# Side-chain replacements in a nanobody directed at a DUF438 protein

The nanobody covers a patch of a bacterial DUF438 domain-containing protein formed by the end of a helix, the glycine-containing turn that follows it, and a neighbouring strand that runs into a loop. All structures and changes in binding described here are computed, and none has been measured in the laboratory.

Target sequence: MSEFIDNEGRIILPTGSLSVSELVSLLNTIPIEVTFVDAQDTVRYFSQAKDRVFTRTRAIIGRKVQQCHPPASVPLVQKILDDFRSGARDSAAFWITHKQKFVHIEYFALRNEQGGYLGTLEVTQDLTERKKLEGERRLDGP

Starting nanobody: QVQLQESGGGLVQPGGSLRLSCAASGTFSISRAVGWYRQAPGKERELVASILADDTTYYAESVEGRFTISRDNVKNTLYLQMNSLKPEDTAMYYCRDIYRGSWGQGTQVTVSS

In silico complex, binder last:
């Protein structure tokens, strides 16, 4: 039995546990698109968020992230990855208008407790409707 | 809690040398991925040099060949040997674990004639 999997097949985490089914549903339900690239620049995972801003297919899994970008963008992507490896920065954020949506994209360096580079997380959000919110809407009221 | 304390800064003439020290205390081990960063007046903080847990080192292009990062696991101390100092190296210098740690007060390096 793995020290990270319990007798019911749940993934053991520092603050609780999740079945694989629960983890998949959680990642696909949050209103963000995630892509994980490992420390060797290999695309390992993306979430299947509903109404994705950017189309993804399983064909990108196992490819180098540089191969998933237009050639003009590759030097910029490479610099971000190099900066994450060296510790020069831990995140980089961009936002654009894409098909009339306000799209926020942020890259994060993922590190273990020793500071070792685990890879890069891309987080993409459509903030078009959320940036229009004003005031409050509380759970018990209007 | 991670506790890192910088020392060894000072005033030095161009072409001179300084050795910065970063003492780790408490339960922190300097064998983690750690680095030296600097911030000059009016500029953003930048990486100067880093050393990863596997001893891989990185240097900013502006200091490569002049600065050397090293550590002493027995003394639990990180070092930055700075040679051939230039006025452009004038800054407040900080050591930090690369996993997001708090910034301390740093140690000032001033290079002027």
């Amino acid at each position: 039995m793995s020290e990270f999997i319990d007798n019911e097949g749940r993934i053991i985490l520092p603050t609780g546990s999740l079945s694989v089914s629960e983890l998949v549903s959680l990642l696909n339900t949050i209103p963000i698109e995630v892509t994980f690239v490992d420390a060797q620049d290999t695309v390992r995972y993306f979430s299947q968020a509903k109404d994705r801003v950017f189309t993804r297919t399983r064909a990108i899994i196992g490819r180098k992230v540089q191969q998933c970008h237009p050639p003009a963008s590759v030097p910029l992507v490479q610099k971000i990855l190099d900066d994450f490896r060296s510790g020069a920065r831990d995140s980089a954020a961009f936002w654009i208008t894409h098909k009339q949506k306000f799209v926020h994209i942020e890259y994060f360096a993922l590190r273990n407790e020793q500071g070792g580079y685990l890879g890069t997380l891309e987080v993409t959000q459509d903030l078009t409707e959320r940036k229009k919110l004003e005031g409050e809407r509380r759970l018990d009221g209007p | 809690q991670v506790q890192l304390q910088e020392s060894g800064g000072g005033l030095v003439q161009p072409g001179g040398s300084l050795r910065l020290s970063c003492a780790a205390s408490g339960t922190f081990s300097i064998s983690r991925a750690v680095g030296w960063y600097r911030q000059a007046p009016g500029k953003e903080r930048e990486l100067v040099a880093s050393i990863l847990a596997d001893d891989t080192t990185y240097y900013a292009e502006s200091v490569e060949g002049r600065f050397t990062i090293s550590r002493d696991n027995v003394k639990n101390t990180l070092y930055l040997q700075m040679n051939s100092l230039k006025p452009e190296d004038t800054a407040m210098y900080y050591c930090r674990d690369i996993y997001r740690g708090s910034w301390g007060q740093g140690t000032q390096v001033t290079v002027s004639s």

Residues are numbered sequentially along each chain, not by an antibody scheme. Every replacement is in the nanobody, and each candidate is built on and compared with the baseline, the best design so far.

## p.Arg96Glu + p.Arg100Tyr

In CDR3, Arg96 has no stable contact with the target, and Arg100 only grazes target Asp90. According to the prediction, this candidate binds less well than the baseline, and it is discarded. No reliable binding geometry emerges. Losing two positive charges near an aspartate may be unfavourable, although the original contacts explain little.

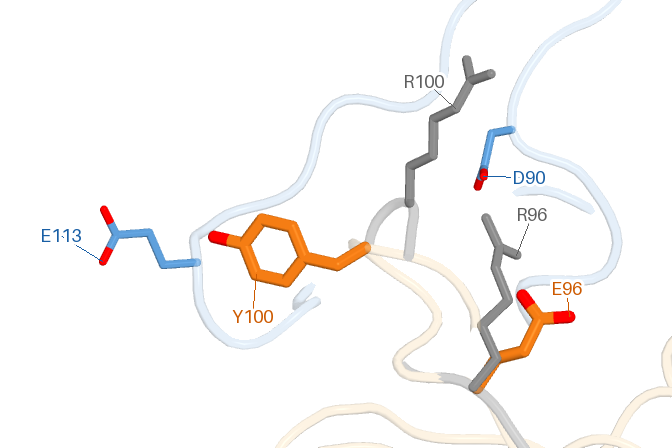
The p.Arg96Glu + p.Arg100Tyr replacements overlaid on the baseline pose near target Asp90 and Glu113, with old side chains gray, new ones orange and target residues blue. In every panel, a dashed line is a polar contact in that particular model; only those that persist from model to model count as bonds in the text.

## p.Ser50Asp + p.Tyr58Leu + p.Tyr99Met

In CDR2, Ser50 hydrogen-bonds to the backbone of target Ser86, and Tyr58 rests against target Arg85 and Ser86. Tyr99, in CDR3, lies against target Arg111. From what the model says, these replacements likely diminish binding, so the baseline stands. The candidate cannot be placed with confidence, perhaps because a hydroxyl and two aromatic surfaces disappear together.

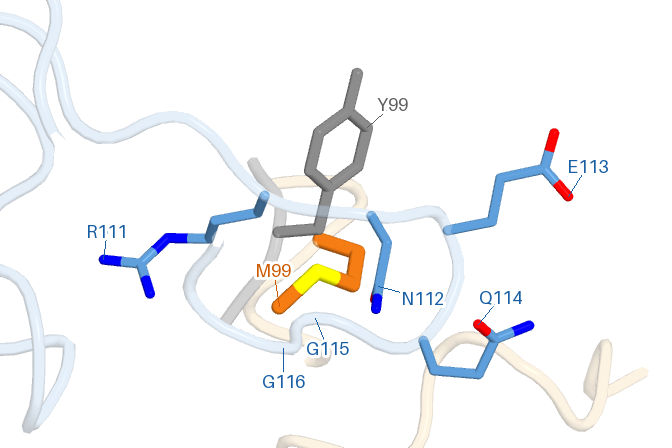
The p.Tyr99Met replacement overlaid on the baseline pose beside target Arg111 to Gly116.

## p.Arg96Trp + p.Ile98Leu + p.Arg100Tyr

Between the two largely free arginines, Ile98 contacts target Gly87 and Arg111. Predicted affinity is classed as compromised, and the candidate is dropped. Its position on the target is uncertain. Leucine keeps the size of isoleucine but branches differently, so altered shape and lost charge are both possible causes.

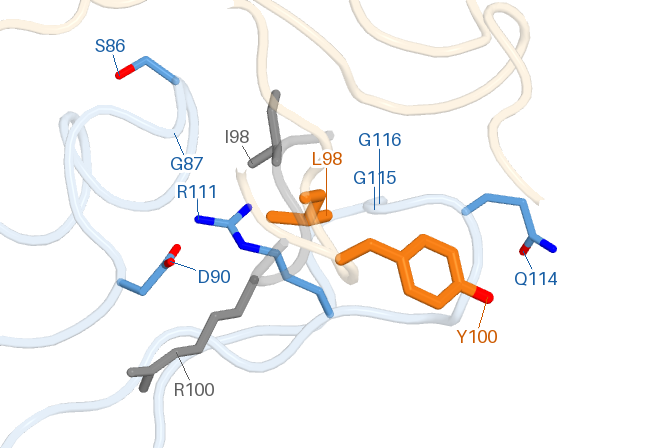
The p.Ile98Leu + p.Arg100Tyr replacements overlaid on the baseline pose near target Gly87, Asp90 and Arg111.

## p.Tyr58Leu + p.Ile98Glu

Tyr58 covers the end of the target helix, while Ile98 spans target Gly87 and Arg111. Once these replacements are in the sequence, affinity is expected to be lower, and neither is kept. The complex is poorly defined. Glutamate could in principle pair with Arg111, but any such benefit apparently fails to offset the lost packing.

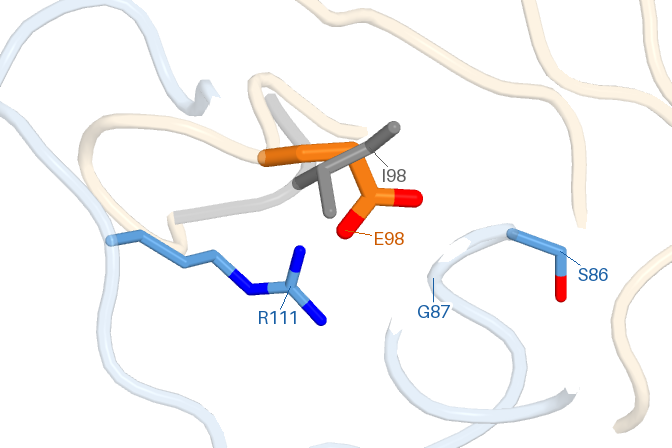
The p.Ile98Glu replacement overlaid on the baseline pose near target Ser86, Gly87 and Arg111.

## p.Arg96Lys + p.Ile98Lys

Here the uncontacted Arg96 changes along with Ile98, the neighbour of target Gly87 and Arg111. The prediction has this candidate binding worse than the baseline, which remains. No dependable pose is found. Retaining a positive charge at 96 does not rescue the pair, and lysine may fit poorly into the space isoleucine fills.

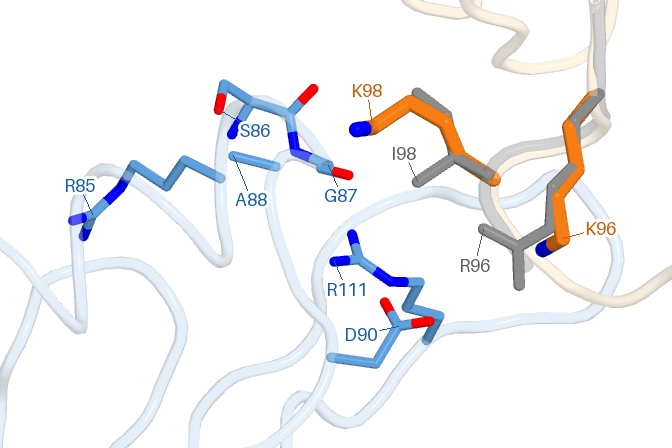
The p.Arg96Lys + p.Ile98Lys replacements overlaid on the baseline pose near target Gly87, Asp90 and Arg111.

## p.Arg32Pro + p.Arg96Met + p.Arg100Lys

Arg32, in CDR1, hydrogen-bonds to the backbone of target Glu113 and leans on Gln114. Arg96 has no lasting contact, and Arg100 brushes target Asp90. The model suggests that binding likely weakens, and the candidate is set aside. Its docking is unresolved. Proline cannot donate a hydrogen bond and may distort CDR1, though the other replacements could also contribute.

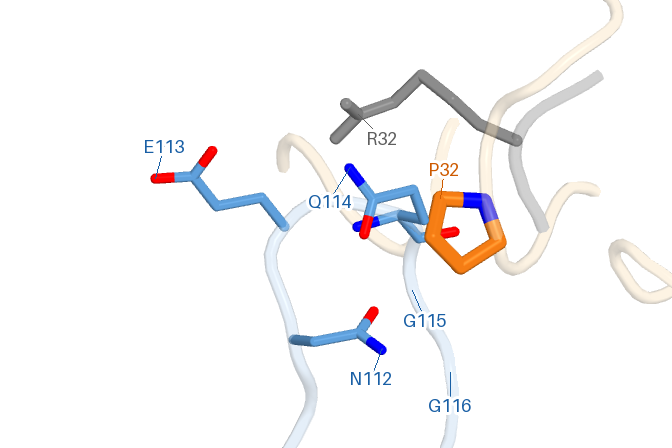
The p.Arg32Pro replacement overlaid on the baseline pose beside target Asn112 to Gly116.

## p.Leu52Tyr + p.Ile98Leu + p.Arg100Tyr

Leu52, in CDR2, and Arg100 make marginal contact with target Arg85 and Asp90, respectively, while Ile98 meets target Gly87 and Arg111. Computed affinity falls in the compromised class, leaving the baseline unchanged. No trustworthy complex forms. The two CDR3 replacements also occur in an earlier rejected candidate, so Tyr52 need not be responsible.

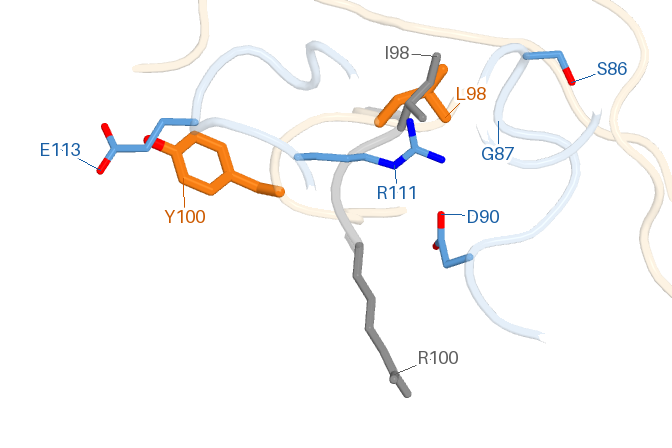
The p.Ile98Leu + p.Arg100Tyr replacements overlaid on the baseline pose near target Gly87, Asp90, Arg111 and Glu113.

## p.Arg32Leu + p.Ala33Pro + p.Ile98Tyr

Arg32 engages target Glu113 and Gln114, and Ile98 touches target Gly87 and Arg111. Ala33 forms a backbone-to-backbone hydrogen bond with target Gln114 and sits against Gly115. With these replacements, predicted affinity is lower, and they are not retained. The model settles on no clear arrangement. Proline lacks a backbone NH and restricts the chain, which could disrupt the pairing with Gln114.

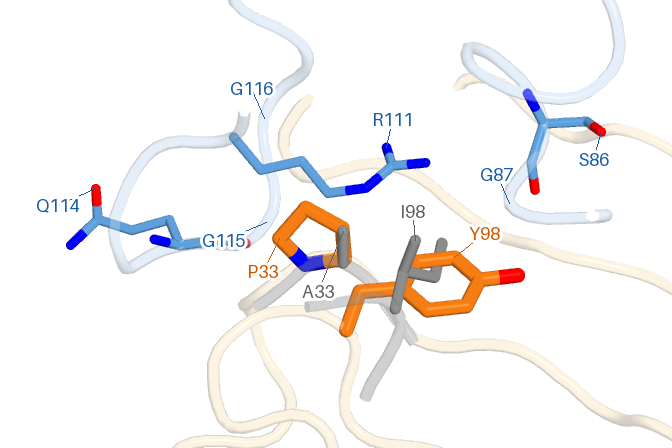
The p.Ala33Pro + p.Ile98Tyr replacements overlaid on the baseline pose near target Gly87, Arg111, Gln114 and Gly115.

## p.Ser50Arg + p.Ile98Val + p.Tyr99Leu

Ser50 bonds to the backbone of target Ser86, and Ile98 and Tyr99 both adjoin target Arg111. According to the prediction, the candidate binds worse than the baseline and is discarded. Its orientation is uncertain. Arginine probably cannot reproduce the short reach of serine, and both CDR3 replacements offer less packing surface.

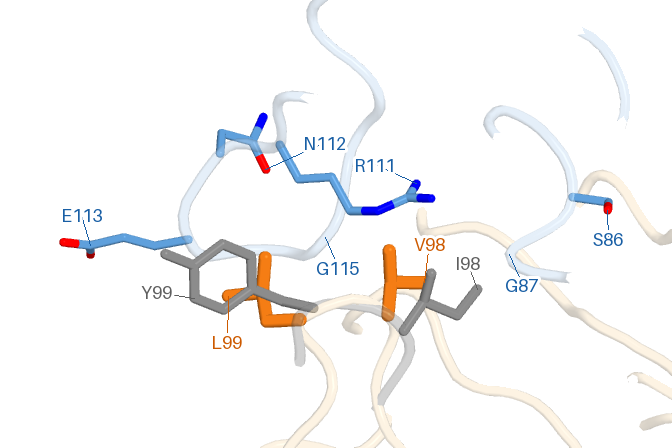
The p.Ile98Val + p.Tyr99Leu replacements overlaid on the baseline pose near target Gly87, Arg111 and Asn112.

## p.Tyr99Lys + p.Gly101Asn

Tyr99 lies against target Arg111, whereas Gly101 has no stable target contact. From what the model says, this pair likely enhances binding, and it becomes the baseline. Lys99 hydrogen-bonds to the backbone of target Asn112 and lies along Asn112 and Glu113. Its flexible chain and terminal amine plausibly suit the exposed carbonyls of this loop. Asn101 stays clear of the target, but an indirect contribution cannot be excluded.

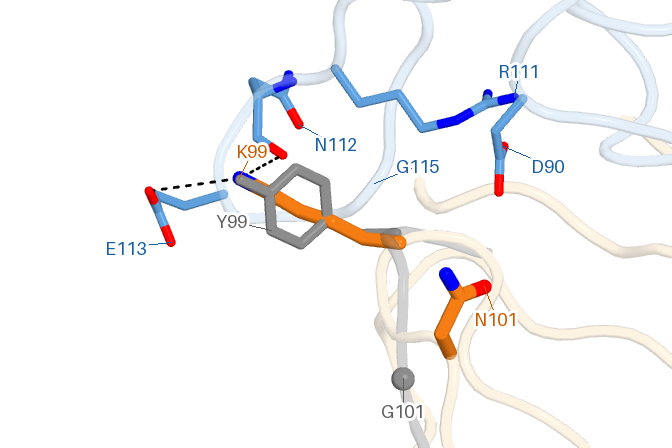
The p.Tyr99Lys + p.Gly101Asn replacements with target Asp90, Arg111, Asn112 and Glu113.

## p.Phe28Val + p.Ile30Val + p.Arg32Lys

In CDR1, Phe28 and Ile30 make no persistent target contact, and Arg32 bonds to the backbone of target Glu113. Predicted affinity is classed as improved, and all three replacements carry forward. Lys32 rests against target Gln114 without the former hydrogen bond, and neither valine engages the target. Elsewhere, nanobody Arg96 gains a hydrogen bond to the backbone of target Gly87. The nanobody may be seated a little differently, but no single replacement can be credited.

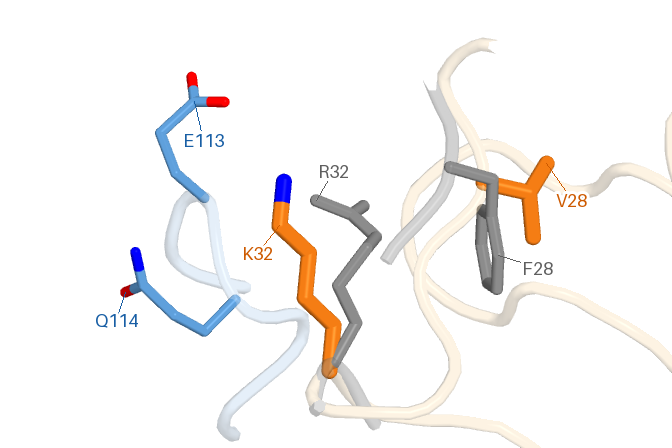
The p.Phe28Val + p.Arg32Lys replacements with target Glu113 and Gln114.

## p.Ser50Glu + p.Ile98Leu

In the current baseline, Ser50 bonds to the backbone of target Ser86 and Ile98 contacts target Arg111. Once both are replaced, affinity is expected to be far lower, so the baseline holds. No credible pose remains. Glutamate, like the aspartate and arginine tried before, probably cannot stand in for a small hydroxyl, although Leu98 may share the responsibility.

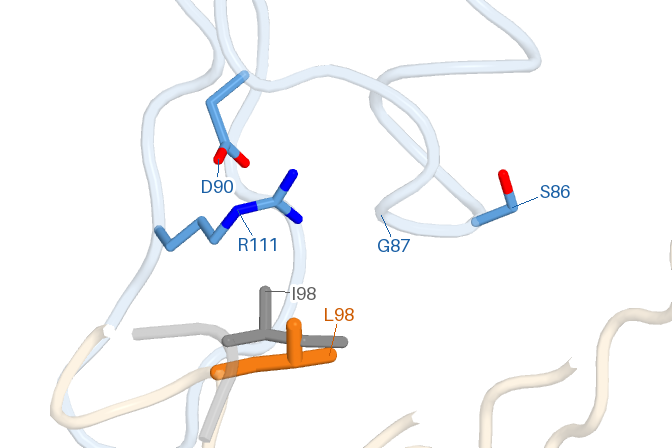
The p.Ile98Leu replacement overlaid on the baseline pose near target Ser86, Gly87, Asp90 and Arg111.

## p.Ile98Leu + p.Lys99Tyr + p.Asn101Gly

Ile98 touches target Arg111, Lys99 now bonds to the Arg111 backbone and contacts target Asn112, and Asn101 is free. The prediction has this candidate, which restores two starting residues, binding far worse than the baseline, and it is dropped. Leu98 only skims target Ser86, Gly87 and Arg111. Tyr99 lies along Arg111 to Glu113 without a hydrogen bond, and Gly101 makes no stable contact. Nanobody Arg96 also loses its bond to Gly87. Looser packing and lost backbone bonds together likely account for the decline.

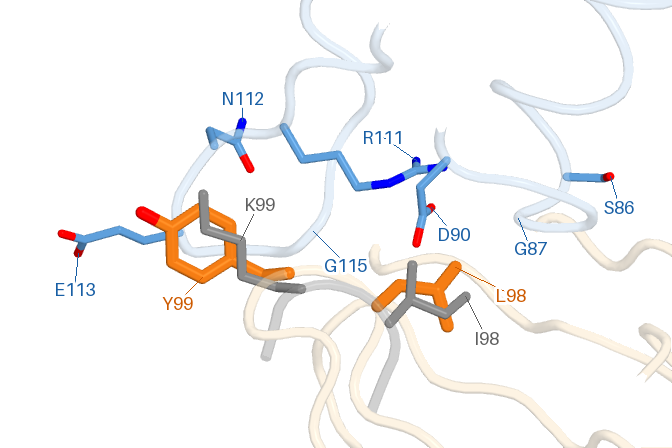
The p.Ile98Leu + p.Lys99Tyr replacements with target Ser86, Gly87 and Arg111 to Glu113.

## p.Ala33Trp + p.Ser50Gly + p.Tyr58Asn

Ala33 meets target Gln114 and Gly115, while Ser50 and Tyr58 hold the helix end at target Arg85 and Ser86. The model indicates that binding likely diminishes sharply, and nothing is kept. The candidate has no well-defined placement. Tryptophan may crowd the close approach at 33, while the other replacements remove a hydroxyl and an aromatic ring.

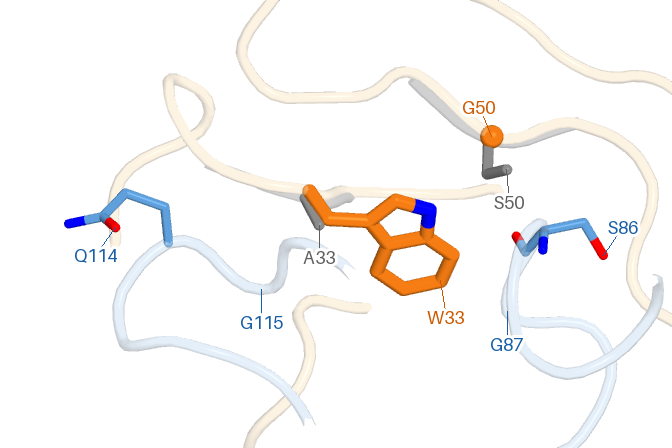
The p.Ala33Trp + p.Ser50Gly replacements overlaid on the baseline pose near target Ser86, Gly87, Gln114 and Gly115.

## p.Val28Ser + p.Ala33Gly + p.Lys99Arg

Val28 has no lasting target contact, Ala33 pairs with the target Gln114 backbone beside Gly115, and Lys99 engages target Arg111 and Asn112. Computed affinity is classed as severely compromised, so the baseline stays. The binding mode is indeterminate. Glycine loses the methyl group and loosens the backbone, and arginine may not fit where lysine does despite sharing its charge.

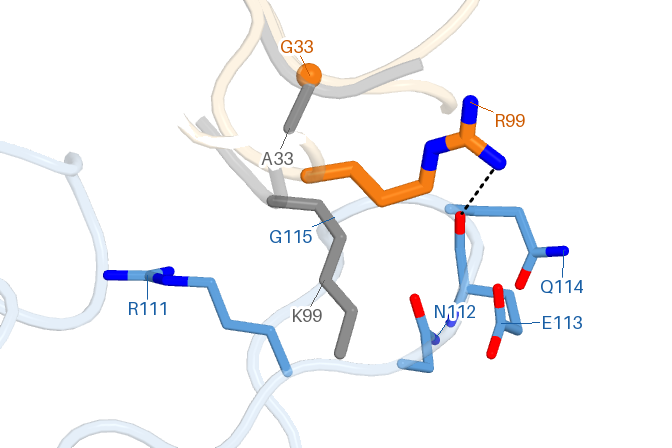
The p.Ala33Gly + p.Lys99Arg replacements with target Arg111 to Gly115.

## p.Leu52Phe + p.Asp55Gly + p.Thr57Ile

Of these CDR2 residues, Leu52 grazes target Arg85, and Asp55 and Thr57 have no stable target contact. With the replacements in place, affinity is predicted to be higher, and the candidate becomes the baseline. Phe52 lies against target Ser86 and Gly115, while Gly55 and Ile57 remain uninvolved. Nanobody Lys99 trades its packing against target Asn112 for a hydrogen bond to that residue's backbone and a contact with Gly115. The phenyl ring plausibly bridges the two halves of the site, although its effect is not isolated.

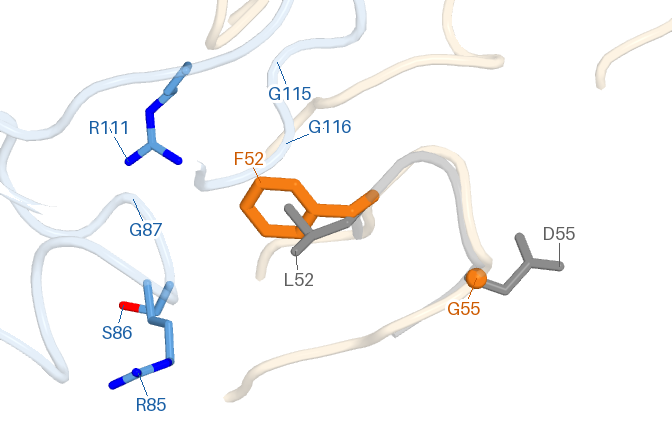
The p.Leu52Phe + p.Asp55Gly replacements with target Arg85, Ser86, Gly87 and Gly115.

## The resulting design

The best design combines p.Phe28Val + p.Ile30Val + p.Arg32Lys + p.Leu52Phe + p.Asp55Gly + p.Thr57Ile + p.Tyr99Lys + p.Gly101Asn. It is predicted to bind far better than the starting nanobody, with moderate confidence in the modelled interface.

Final nanobody: QVQLQESGGGLVQPGGSLRLSCAASGTVSVSKAVGWYRQAPGKERELVASIFADGTIYYAESVEGRFTISRDNVKNTLYLQMNSLKPEDTAMYYCRDIKRNSWGQGTQVTVSS

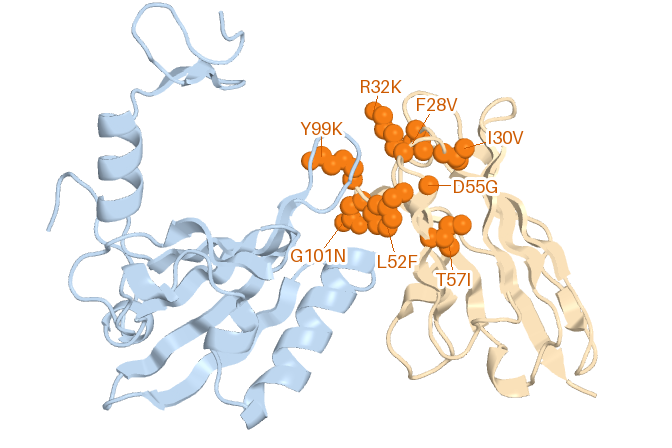
The whole final complex, with the target pale blue, the nanobody pale orange and side chains that differ from the start shown as orange spheres.

## What the target asks of a binder

The predictions favour hydrogen bonds to the target's exposed backbone, supported by close packing. At the helix end and turn, nanobody Ser50 supplies a small hydroxyl to Ser86, and framework Tyr37 bonds to Gly87. Nanobody Arg96 also bonds to Gly87 and, in the final model, forms a salt bridge with target Asp90. Aromatic Tyr58 covers target Arg85 and Ser86, and framework Leu47 covers Ser86 and Ala88.

Along the strand and loop, the favoured nanobody residues are Ala33 for backbone pairing with target Gln114, Lys32 alongside it, and β-branched Ile98 against target Arg111. Lys99 donates hydrogen bonds to the Arg111 and Asn112 backbone, and aromatic Phe52 links target Ser86 with Gly115.

The predictions disfavour proline, glycine or tryptophan at nanobody position 33, charged residues or glycine at 50, and loss of the ring at 58. Every candidate replacing Arg96, Ile98 or Arg100 also fares worse, even when the exchange is conservative. Because replacements are always tested in combination, these preferences remain inferences about individual positions.